The surface this nanobody covers on its target, a DUF4440 domain-containing protein, is formed by a helix rich in charged residues, the strands beside it and the loops around them. All structures and outcomes here are computed predictions, and none has been checked by experiment.

Target sequence: MDAALAGFTEAMDRCWLEQRFGDLAAYLAEDVVMVAPGGSQRISGLDAAIESYRAFMRRSEIRAFRAFDHIVTERGPAAVIEYGWHMAWADGDGEHEANGREILALARRDAGWRVIWRMQLTA

Starting nanobody: QVQLVESGGGLVQAGDSLRLSCAASGLNFGKYDMGWFRQAPGREREFVASIDGDGDPLYGTDSVKGRFAISRDNAKNTMYLQMNSLKPEDTAVYYCAALRQIGFWPEPKYWGQGTQVTVSS

Predicted structure:
């Protein structure tokens, strides 16, 4: 397994959790696709994807976030990372808590691995 | 009874502009994120843009972000989509939606009937 895939999602998650949204460009492809649970909503492109993280964090106060059970599958220039997450947050509608999974498809690009496709599944 | 009514669609040429409006009634407009979705023939409905109660926008693609501008007037219970530099691939029925936060994603709860936008080459 390429050593650059170890800790990849943890480093990417620190970017948005610490509100360093521009740093997400080191983890997301220019042509990234972000898919909502259920598959009916999609956001495409790096700037749109970064803005989706920014929009969520703008309206939300994170109480807790935990990622666990990471599974990395590497196949040549492609990889998939799956992991579970738990998050607690507050917004204008009160306190919330959810569990889910992330599925990230990655491609090796000139500057390193980049997420090209992300899907979120909720429990 | 919630109603969302789109207007401003039509037939235009590539490079033209159009402004869509969505008039809302029967809901507390300022409490909803509002969104535009579109559906071309034979394609799935896709997210175009949304705007929260404070007027902060989110766009579905980088191409749309550079050409479209979403806005709202909470005093008039109306949302707008300014569409510039229209391309044939923007041809679709455009739907207004009122969105509620469910989990991480604001999900459509109420839909309008749609307005046709056709961009000829």
């Amino acid at each position: 397994m390429d050593a650059a895939l170890a800790g990849f999602t943890e480093a990417m998650d620190r970017c948005w959790l610490e509100q360093r949204f521009g740093d997400l460009a080191a983890y997301l492809a220019e042509d990234v696709v972000m898919v909502a649970p259920g598959g009916s909503q999609r956001i495409s492109g790096l700037d749109a994807a970064i803005e989706s993280y920014r929009a969520f964090m703008r309206r939300s106060e994170i109480r807790a976030f935990r990622a666990f059970d990471h599974i990395v599958t590497e196949r040549g220039p492609a990889a998939v990372i799956e992991y579970g997450w738990h998050m607690a947050w507050a917004d204008g509608d009160g306190e919330h808590e959810a569990n889910g999974r992330e599925i990230l498809a990655l491609a090796r690009r000139d500057a390193g691995w980049r997420v090209i496709w992300r899907m979120q599944l909720t429990a | 009874q919630v109603q969302l009514v789109e207007s401003g669609g039509g037939l235009v040429q590539a490079g033209d502009s159009l402004r869509l409006s969505c008039a809302a009634s029967g809901l507390n407009f300022g409490k909803y994120d509002m969104g535009w979705f579109r559906q071309a023939p034979g394609r799935e409905r896709e997210f175009v843009a949304s705007i929260d109660g404070d007027g902060d926008p989110l766009y579905g693609t980088d191409s749309v972000k550079g050409r479209f501008a979403i806005s709202r007037d909470n005093a008039k219970n109306t949302m707008y989509l300014q569409m510039n530099s229209l391309k044939p691939e923007d041809t679709a029925v455009y739907y207004c939606a009122a969105l509620r936060q469910i989990g991480f994603w604001p999900e459509p709860k109420y839909w309008g009937q749609g307005t046709q936008v056709t961009v000829s080459s």

Residues are numbered sequentially along each chain, without an antibody scheme. At the start, the binder's CDR3 loop laid Phe104 and Trp105 on largely nonpolar surface, while its Asp33 and Asp56 paired with arginines on the target helix. This design was the current lead as the trials began.

## Trial 1: Three changes in CDR3

Gln101 to Leu, Phe104 to Leu and Trp105 to Phe together lowered predicted affinity. The glutamine had hydrogen-bonded to target Arg59, the phenylalanine had rested against target Phe56, Met87 and Gln120, and the tryptophan had covered target Val35, Ala36, Pro37 and Ile43. The variant could not be placed reliably, perhaps because smaller side chains left that surface poorly filled.

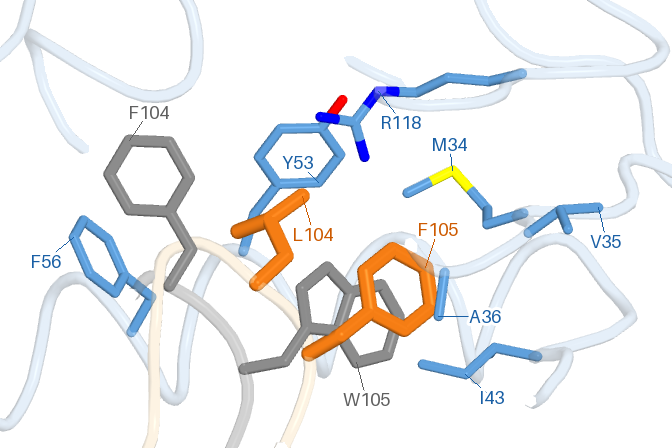
Trp105 to Phe and Phe104 to Leu, with old side chains gray, new ones orange, and target residues including Val35, Ile43 and Phe56 blue. In every panel, a dashed line is a polar contact in that particular model; only those that persist from model to model count as bonds in the text.

## Trial 2: Positions 56, 104 and 105

With Asp56 to Ala, Phe104 to Glu and Trp105 to Asn, the modelled interaction got weaker. Alanine could not keep the CDR2 salt bridge to target Arg58, and two polar groups were probably poor substitutes for rings on nonpolar surface. No dependable pose emerged.

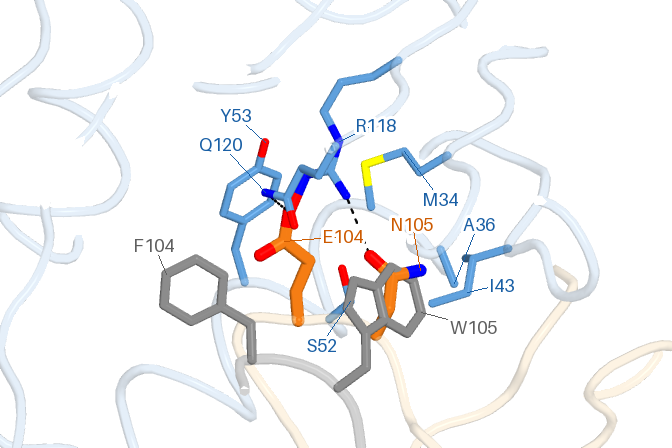
Trp105 to Asn and Phe104 to Glu, near target Met34, Ile43 and Tyr53.

## Trial 3: Histidine at 58

Leu58 to His, alone in CDR2, was predicted to weaken binding. The leucine had leaned against Glu51 and Ser52 of the target helix. A flat, more polar ring may suit that spot less well, although its placement remained uncertain.

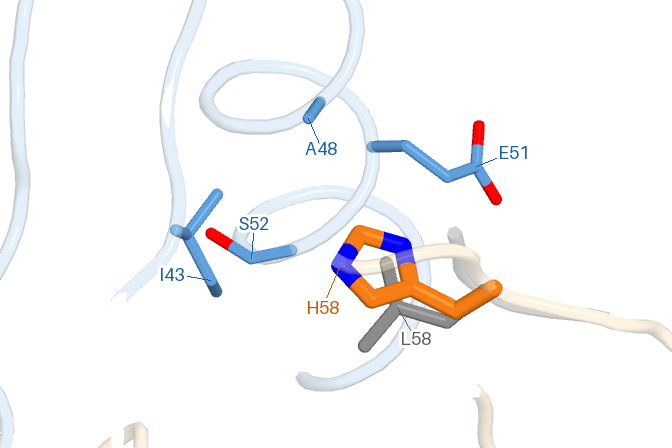
Leu58 to His, beside target Ile43, Ala48, Glu51 and Ser52.

## Trial 4: Positions 59 and 104

Tyr59 to Ser came with Phe104 to Trp, and predicted affinity fell. The CDR2 tyrosine had only grazed target Ile43 and Ala48. Tryptophan might have been too bulky beside target Phe56, but the complex was poorly defined, and either replacement could have been responsible.

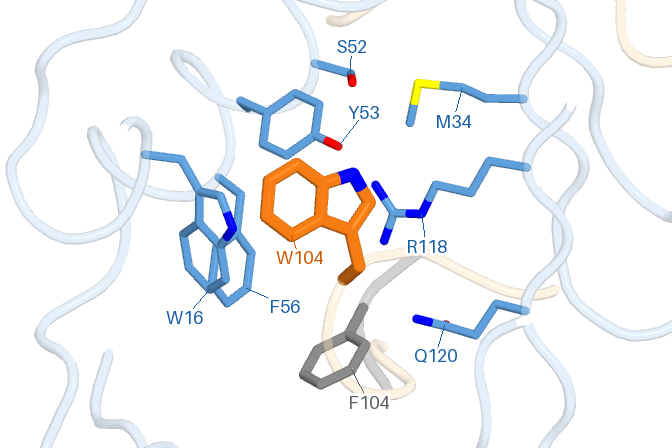
Phe104 to Trp, among target residues including Met34, Tyr53 and Phe56.

## Trial 5: Threonine at 59

Tyr59 to Thr by itself made the modelled interaction weaker and gave no trustworthy pose. The tyrosine's faint contacts did not explain this. Its ring may instead have supported the neighboring binder residues, Leu58 and Gly60, the second of which bonded to the backbone of target Ser44.

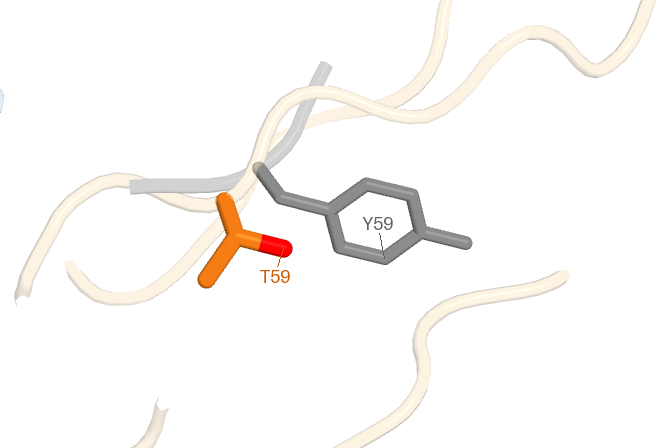
Tyr59 to Thr, with no target residue near enough to draw.

## Trial 6: One change in each CDR

Combining Asp33 to Gln, Leu58 to Ser and Gly103 to Ile reduced predicted affinity. CDR1 lost the charge that had paired with target Arg59, CDR2 lost bulk against the helix, and CDR3 acquired a branched side chain where glycine had brushed target Trp89. With the binder's position unresolved, the cause stayed open.

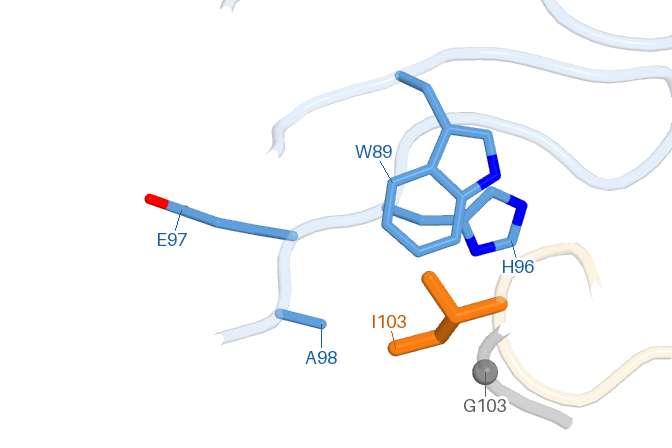
Gly103 to Ile, overlaid on the earlier pose near target Trp89 and His96.

## Trial 7: Positions 58, 103 and 106

Leu58 to Pro, Gly103 to Asn and Pro106 to Gly were jointly predicted to weaken binding. The original proline had lightly touched target Gln41 and Arg59. Because proline restricts a backbone and glycine frees it, all three replacements could have reshaped the loops, though no reliable structure showed this.

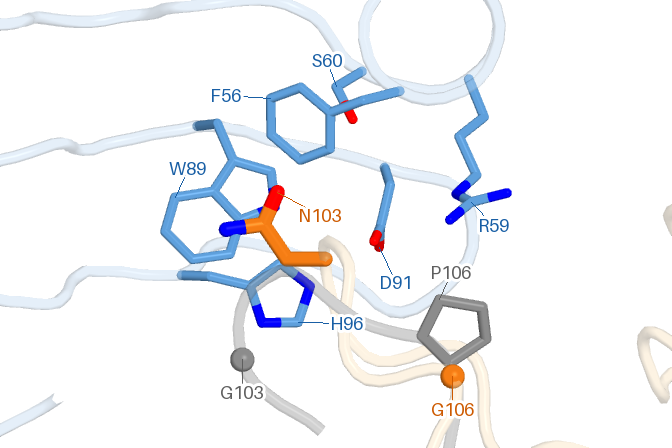
Gly103 to Asn and Pro106 to Gly, superimposed on the earlier pose near target Phe56, Arg59 and Trp89.

## Trial 8: Positions 58 and 103

After Leu58 to Phe and Gly103 to Leu, predicted affinity dropped. Both added nonpolar bulk, one by the target helix and one by target Trp89. Crowding was a possible cause, but the new contacts could not be established.

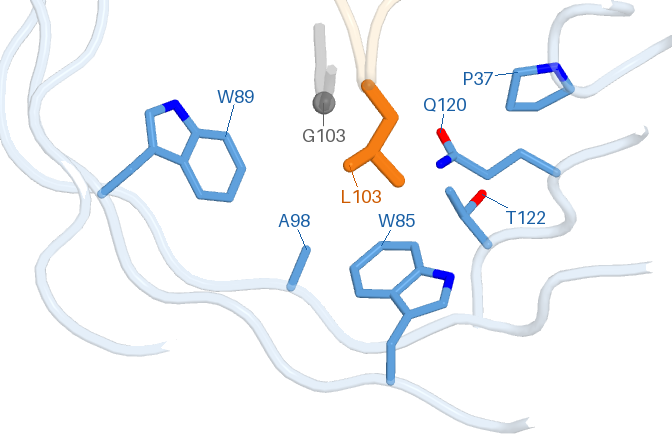
Gly103 to Leu, laid onto the earlier pose near target Pro37, Trp85 and Trp89.

## Trial 9: Positions 102, 106 and 107

With Ile102 to Phe, Pro106 to Leu and Glu107 to Asp, all in CDR3, predicted affinity rose sharply. Leu106 formed a backbone hydrogen bond to target Gln41, which proline had only skimmed. Position 102 had no lasting contact before or after, and position 107 lost its marginal one with that glutamine.

Elsewhere, binder Asp62 gained a backbone bond to target Ser44, binder Arg100 a salt bridge to target Asp93, and binder Gln101 a hydrogen bond to target Ser60. This suggested that the whole nanobody had settled better, though no single replacement could be credited. The variant became the current lead.

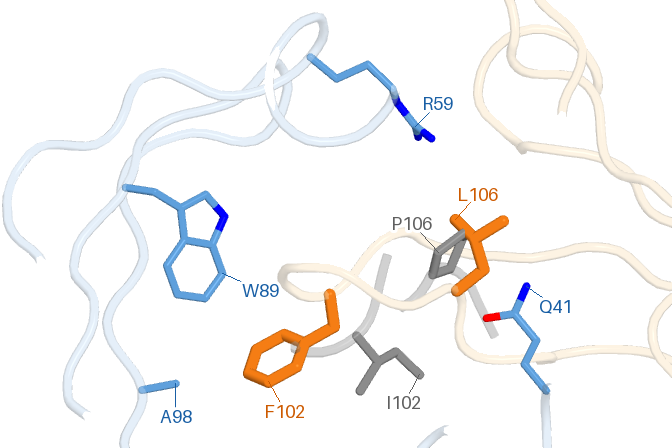
Pro106 to Leu and Ile102 to Phe, with target Gln41, Arg59 and Trp89.

## Trial 10: Positions 33, 101 and 105

Asp33 to Gln, Gln101 to Tyr and Trp105 to Ile left the modelled interaction far weaker than in the current lead. The first two positions had made polar bonds to target Arg59. The tryptophan had spanned target Met34 through Pro37, Gln41 and Ile43, and hydrogen-bonded to target Gln120. Isoleucine has neither that breadth nor a side-chain donor, which may partly explain why no convincing pose appeared.

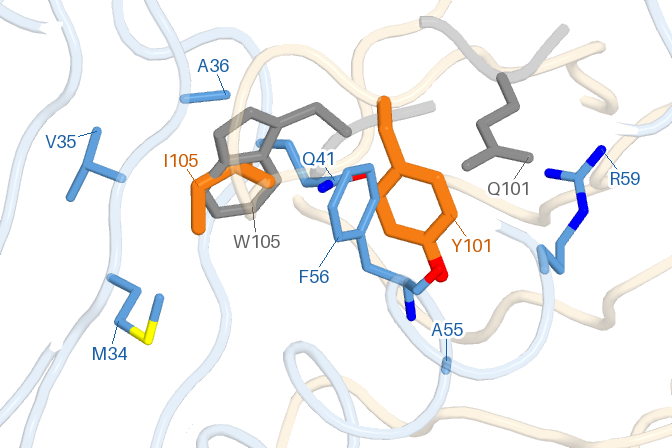
Trp105 to Ile and Gln101 to Tyr, near target Met34, Gln41 and Arg59.

## Trial 11: Valine at 58

Leu58 to Val alone caused a steep fall in predicted affinity. Shorter by one carbon, valine still met target Ser52 but no longer Glu51. The salt bridges from binder Asp33 and Arg100 also disappeared, although binder Phe104 gained a backbone bond to target Arg59. Leucine's particular shape apparently helped seat distant parts of the interface.

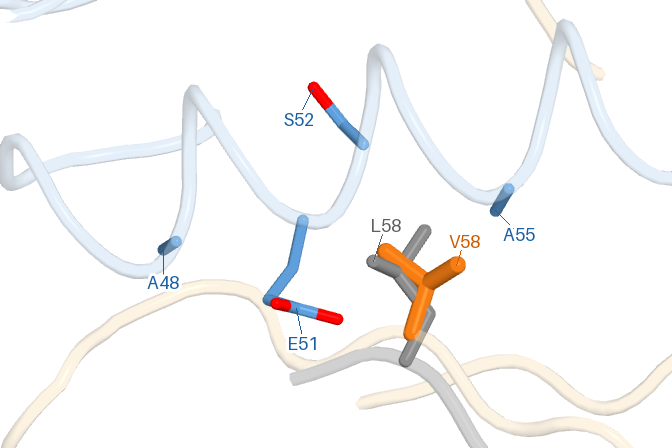
Leu58 to Val, beside target Ala48, Glu51, Ser52 and Ala55.

## Trial 12: Positions 33 and 104

Asp33 to Tyr with Phe104 to Asn was predicted to weaken binding greatly. Tyrosine kept only a glancing contact with target Arg59 in place of the salt bridge. The phenylalanine had nestled among target Met34, Ser52, Tyr53 and Phe56; asparagine hydrogen-bonded to target Ser52 and Arg118 but let go of Met34 and Tyr53.

Binder Asp52 and Asp54 took over the pairing with target Arg59, while framework Asp62 lost several contacts. The new polar bonds seemed unable to repay these losses.

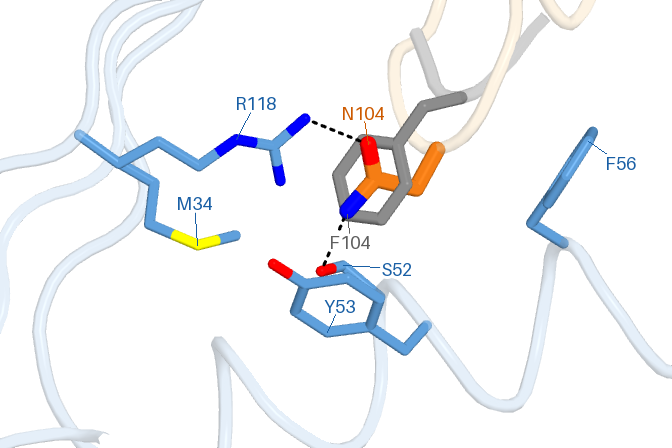
Phe104 to Asn, among target Met34, Ser52, Tyr53, Phe56 and Arg118.

## Trial 13: Positions 52, 101 and 104

When Asp52 to Glu, Gln101 to Ser and Phe104 to Leu were combined, the modelled interaction got much weaker. The CDR2 aspartate had hardly reached target Arg59. Serine may have been too short for glutamine's bonds to target Arg59 and Ser60, and leucine offered no ring to target Tyr53 and Phe56. The pose was too uncertain to check either idea.

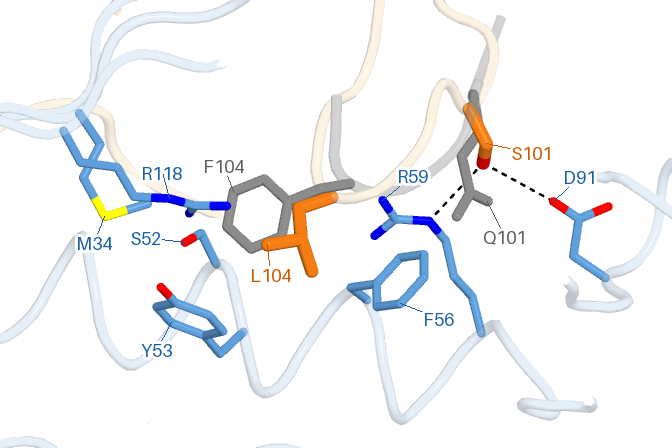
Phe104 to Leu and Gln101 to Ser, near target Tyr53, Phe56 and Arg59.

## Trial 14: Positions 57 and 101

Pro57 to Lys with Gln101 to Phe was predicted to strengthen binding. Position 57, in CDR2, made no persistent target contact in either form. Phe101 gave up glutamine's hydrogen bonds but still lay against target Arg59, and aromatic faces generally pair well with arginine.

That arginine lost its salt bridge to binder Asp33 and gained backbone hydrogen bonds with binder Gly103 and Phe104, while binder Leu58 shifted from target Ser52 to Ala55. The rearrangement may explain the gain, though neither replacement was tested alone. Both were carried into the current lead.

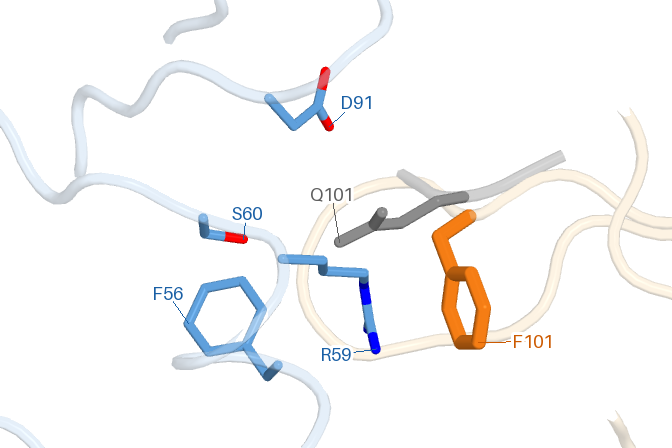
Gln101 to Phe, beside target Phe56, Arg59, Ser60 and Asp91.

## Trial 15: Proline at 106

Leu106 to Pro restored the starting residue, and predicted affinity rose. Both residues touched target Gln41 and made a backbone hydrogen bond to it, so that bond did not require leucine here. Binder Trp105 added a contact with target Arg42, possibly because proline steadied the loop. This design took over as the current lead.

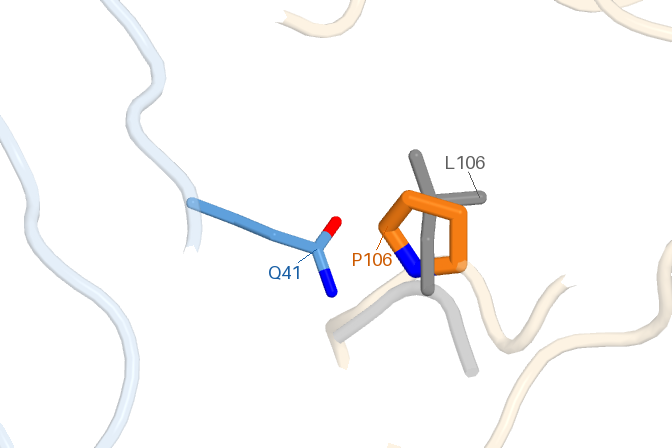
Leu106 to Pro, next to target Gln41.

## Trial 16: Methionine at 105

Trp105 to Met, on its own, weakened the modelled interaction. Methionine covered the same stretches of the target, Met34 to Ala36 and Gln41 to Ile43, but lacked the hydrogen bond to its Gln120. Binder Asp33 regained its salt bridge, while binder Asp62 lost its backbone bond to target Ser44. Tryptophan's rigid ring and NH group probably supplied something that nonpolar coverage alone could not.

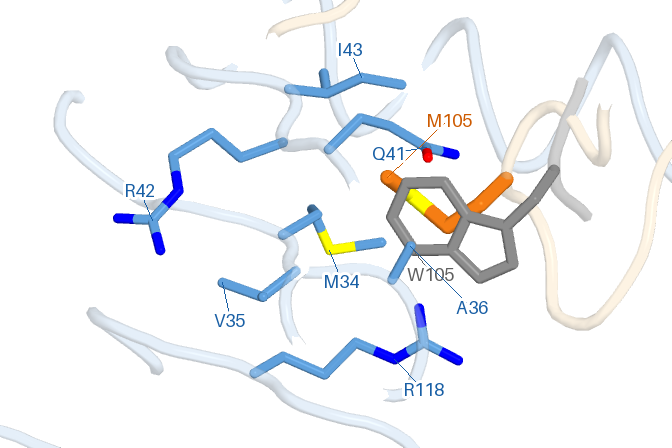
Trp105 to Met, with target residues including Met34, Val35, Gln41 and Ile43.

## Trial 17: Positions 56 and 104

Asp56 to Gln and Phe104 to Arg sent predicted affinity far below that of the current lead. Glutamine stayed against target Arg58 but lost the salt bridges to it and to target Arg54. The new arginine kept contact with target Tyr53 and Phe56 and paired with target Glu102, yet left target Met34 and approached the positive target Arg118. Repulsion there and the lost bridges may both have contributed.

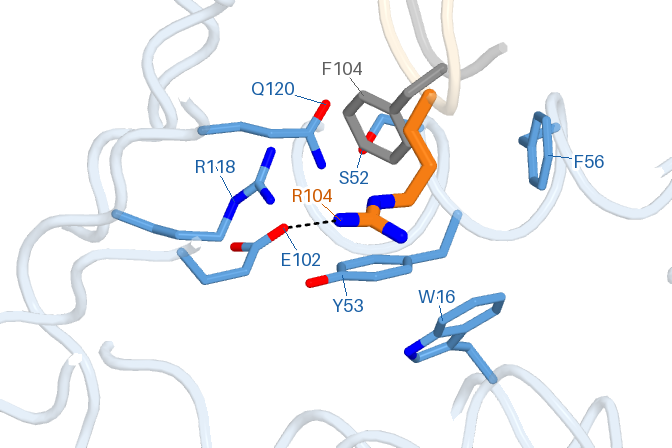
Phe104 to Arg, among target residues including Tyr53, Phe56, Glu102 and Arg118.

## The resulting design

The best design overall came from trial 15, with predicted affinity far above the start. It carried Pro57 to Lys, Gln101 to Phe, Ile102 to Phe and Glu107 to Asp.

Final sequence: QVQLVESGGGLVQAGDSLRLSCAASGLNFGKYDMGWFRQAPGREREFVASIDGDGDKLYGTDSVKGRFAISRDNAKNTMYLQMNSLKPEDTAVYYCAALRFFGFWPDPKYWGQGTQVTVSS

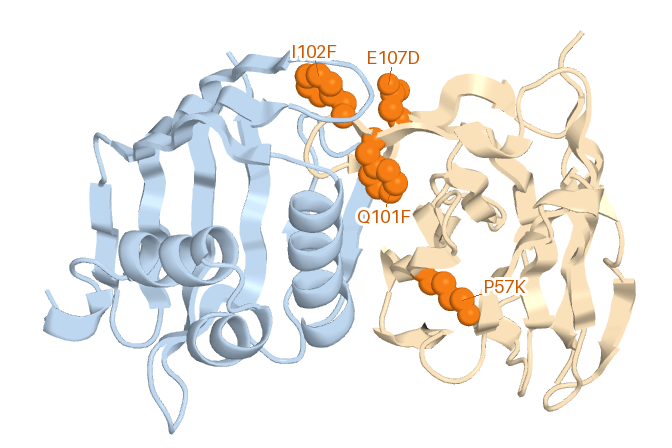
The whole final complex, with the target pale blue, the binder pale orange and side chains that differ from the start as orange spheres.

The predictions favored an aromatic CDR3: Phe101 against target Arg59, Phe102 against target Trp89 and His96, Phe104 among target Met34, Tyr53 and Phe56, and Trp105 across the strands with a hydrogen bond to target Gln120. Within that loop, Gly103 and Pro106 contributed backbone bonds, and Arg100 paired with target Asp93.

In CDR2, they favored leucine at 58, tyrosine at 59, and aspartates at 52, 54 and 56 facing target Arg58. The framework completed the modelled interface, with Phe47 on target Ile43, Gly60 and Asp62 bonded to the backbone of target Ser44, and Lys65 paired with target Asp47.

The clearest replacements to avoid were those that lowered predicted affinity alone: histidine or valine at binder position 58, threonine at 59 and methionine at 105. Every variant that replaced binder Asp33, Asp56, Gly103 or Phe104 also lost ground, though always alongside other changes. Overall, the predictions favored keeping the rings on this target's nonpolar surface and acidic side chains beside its arginines, while varying the positions that flank them.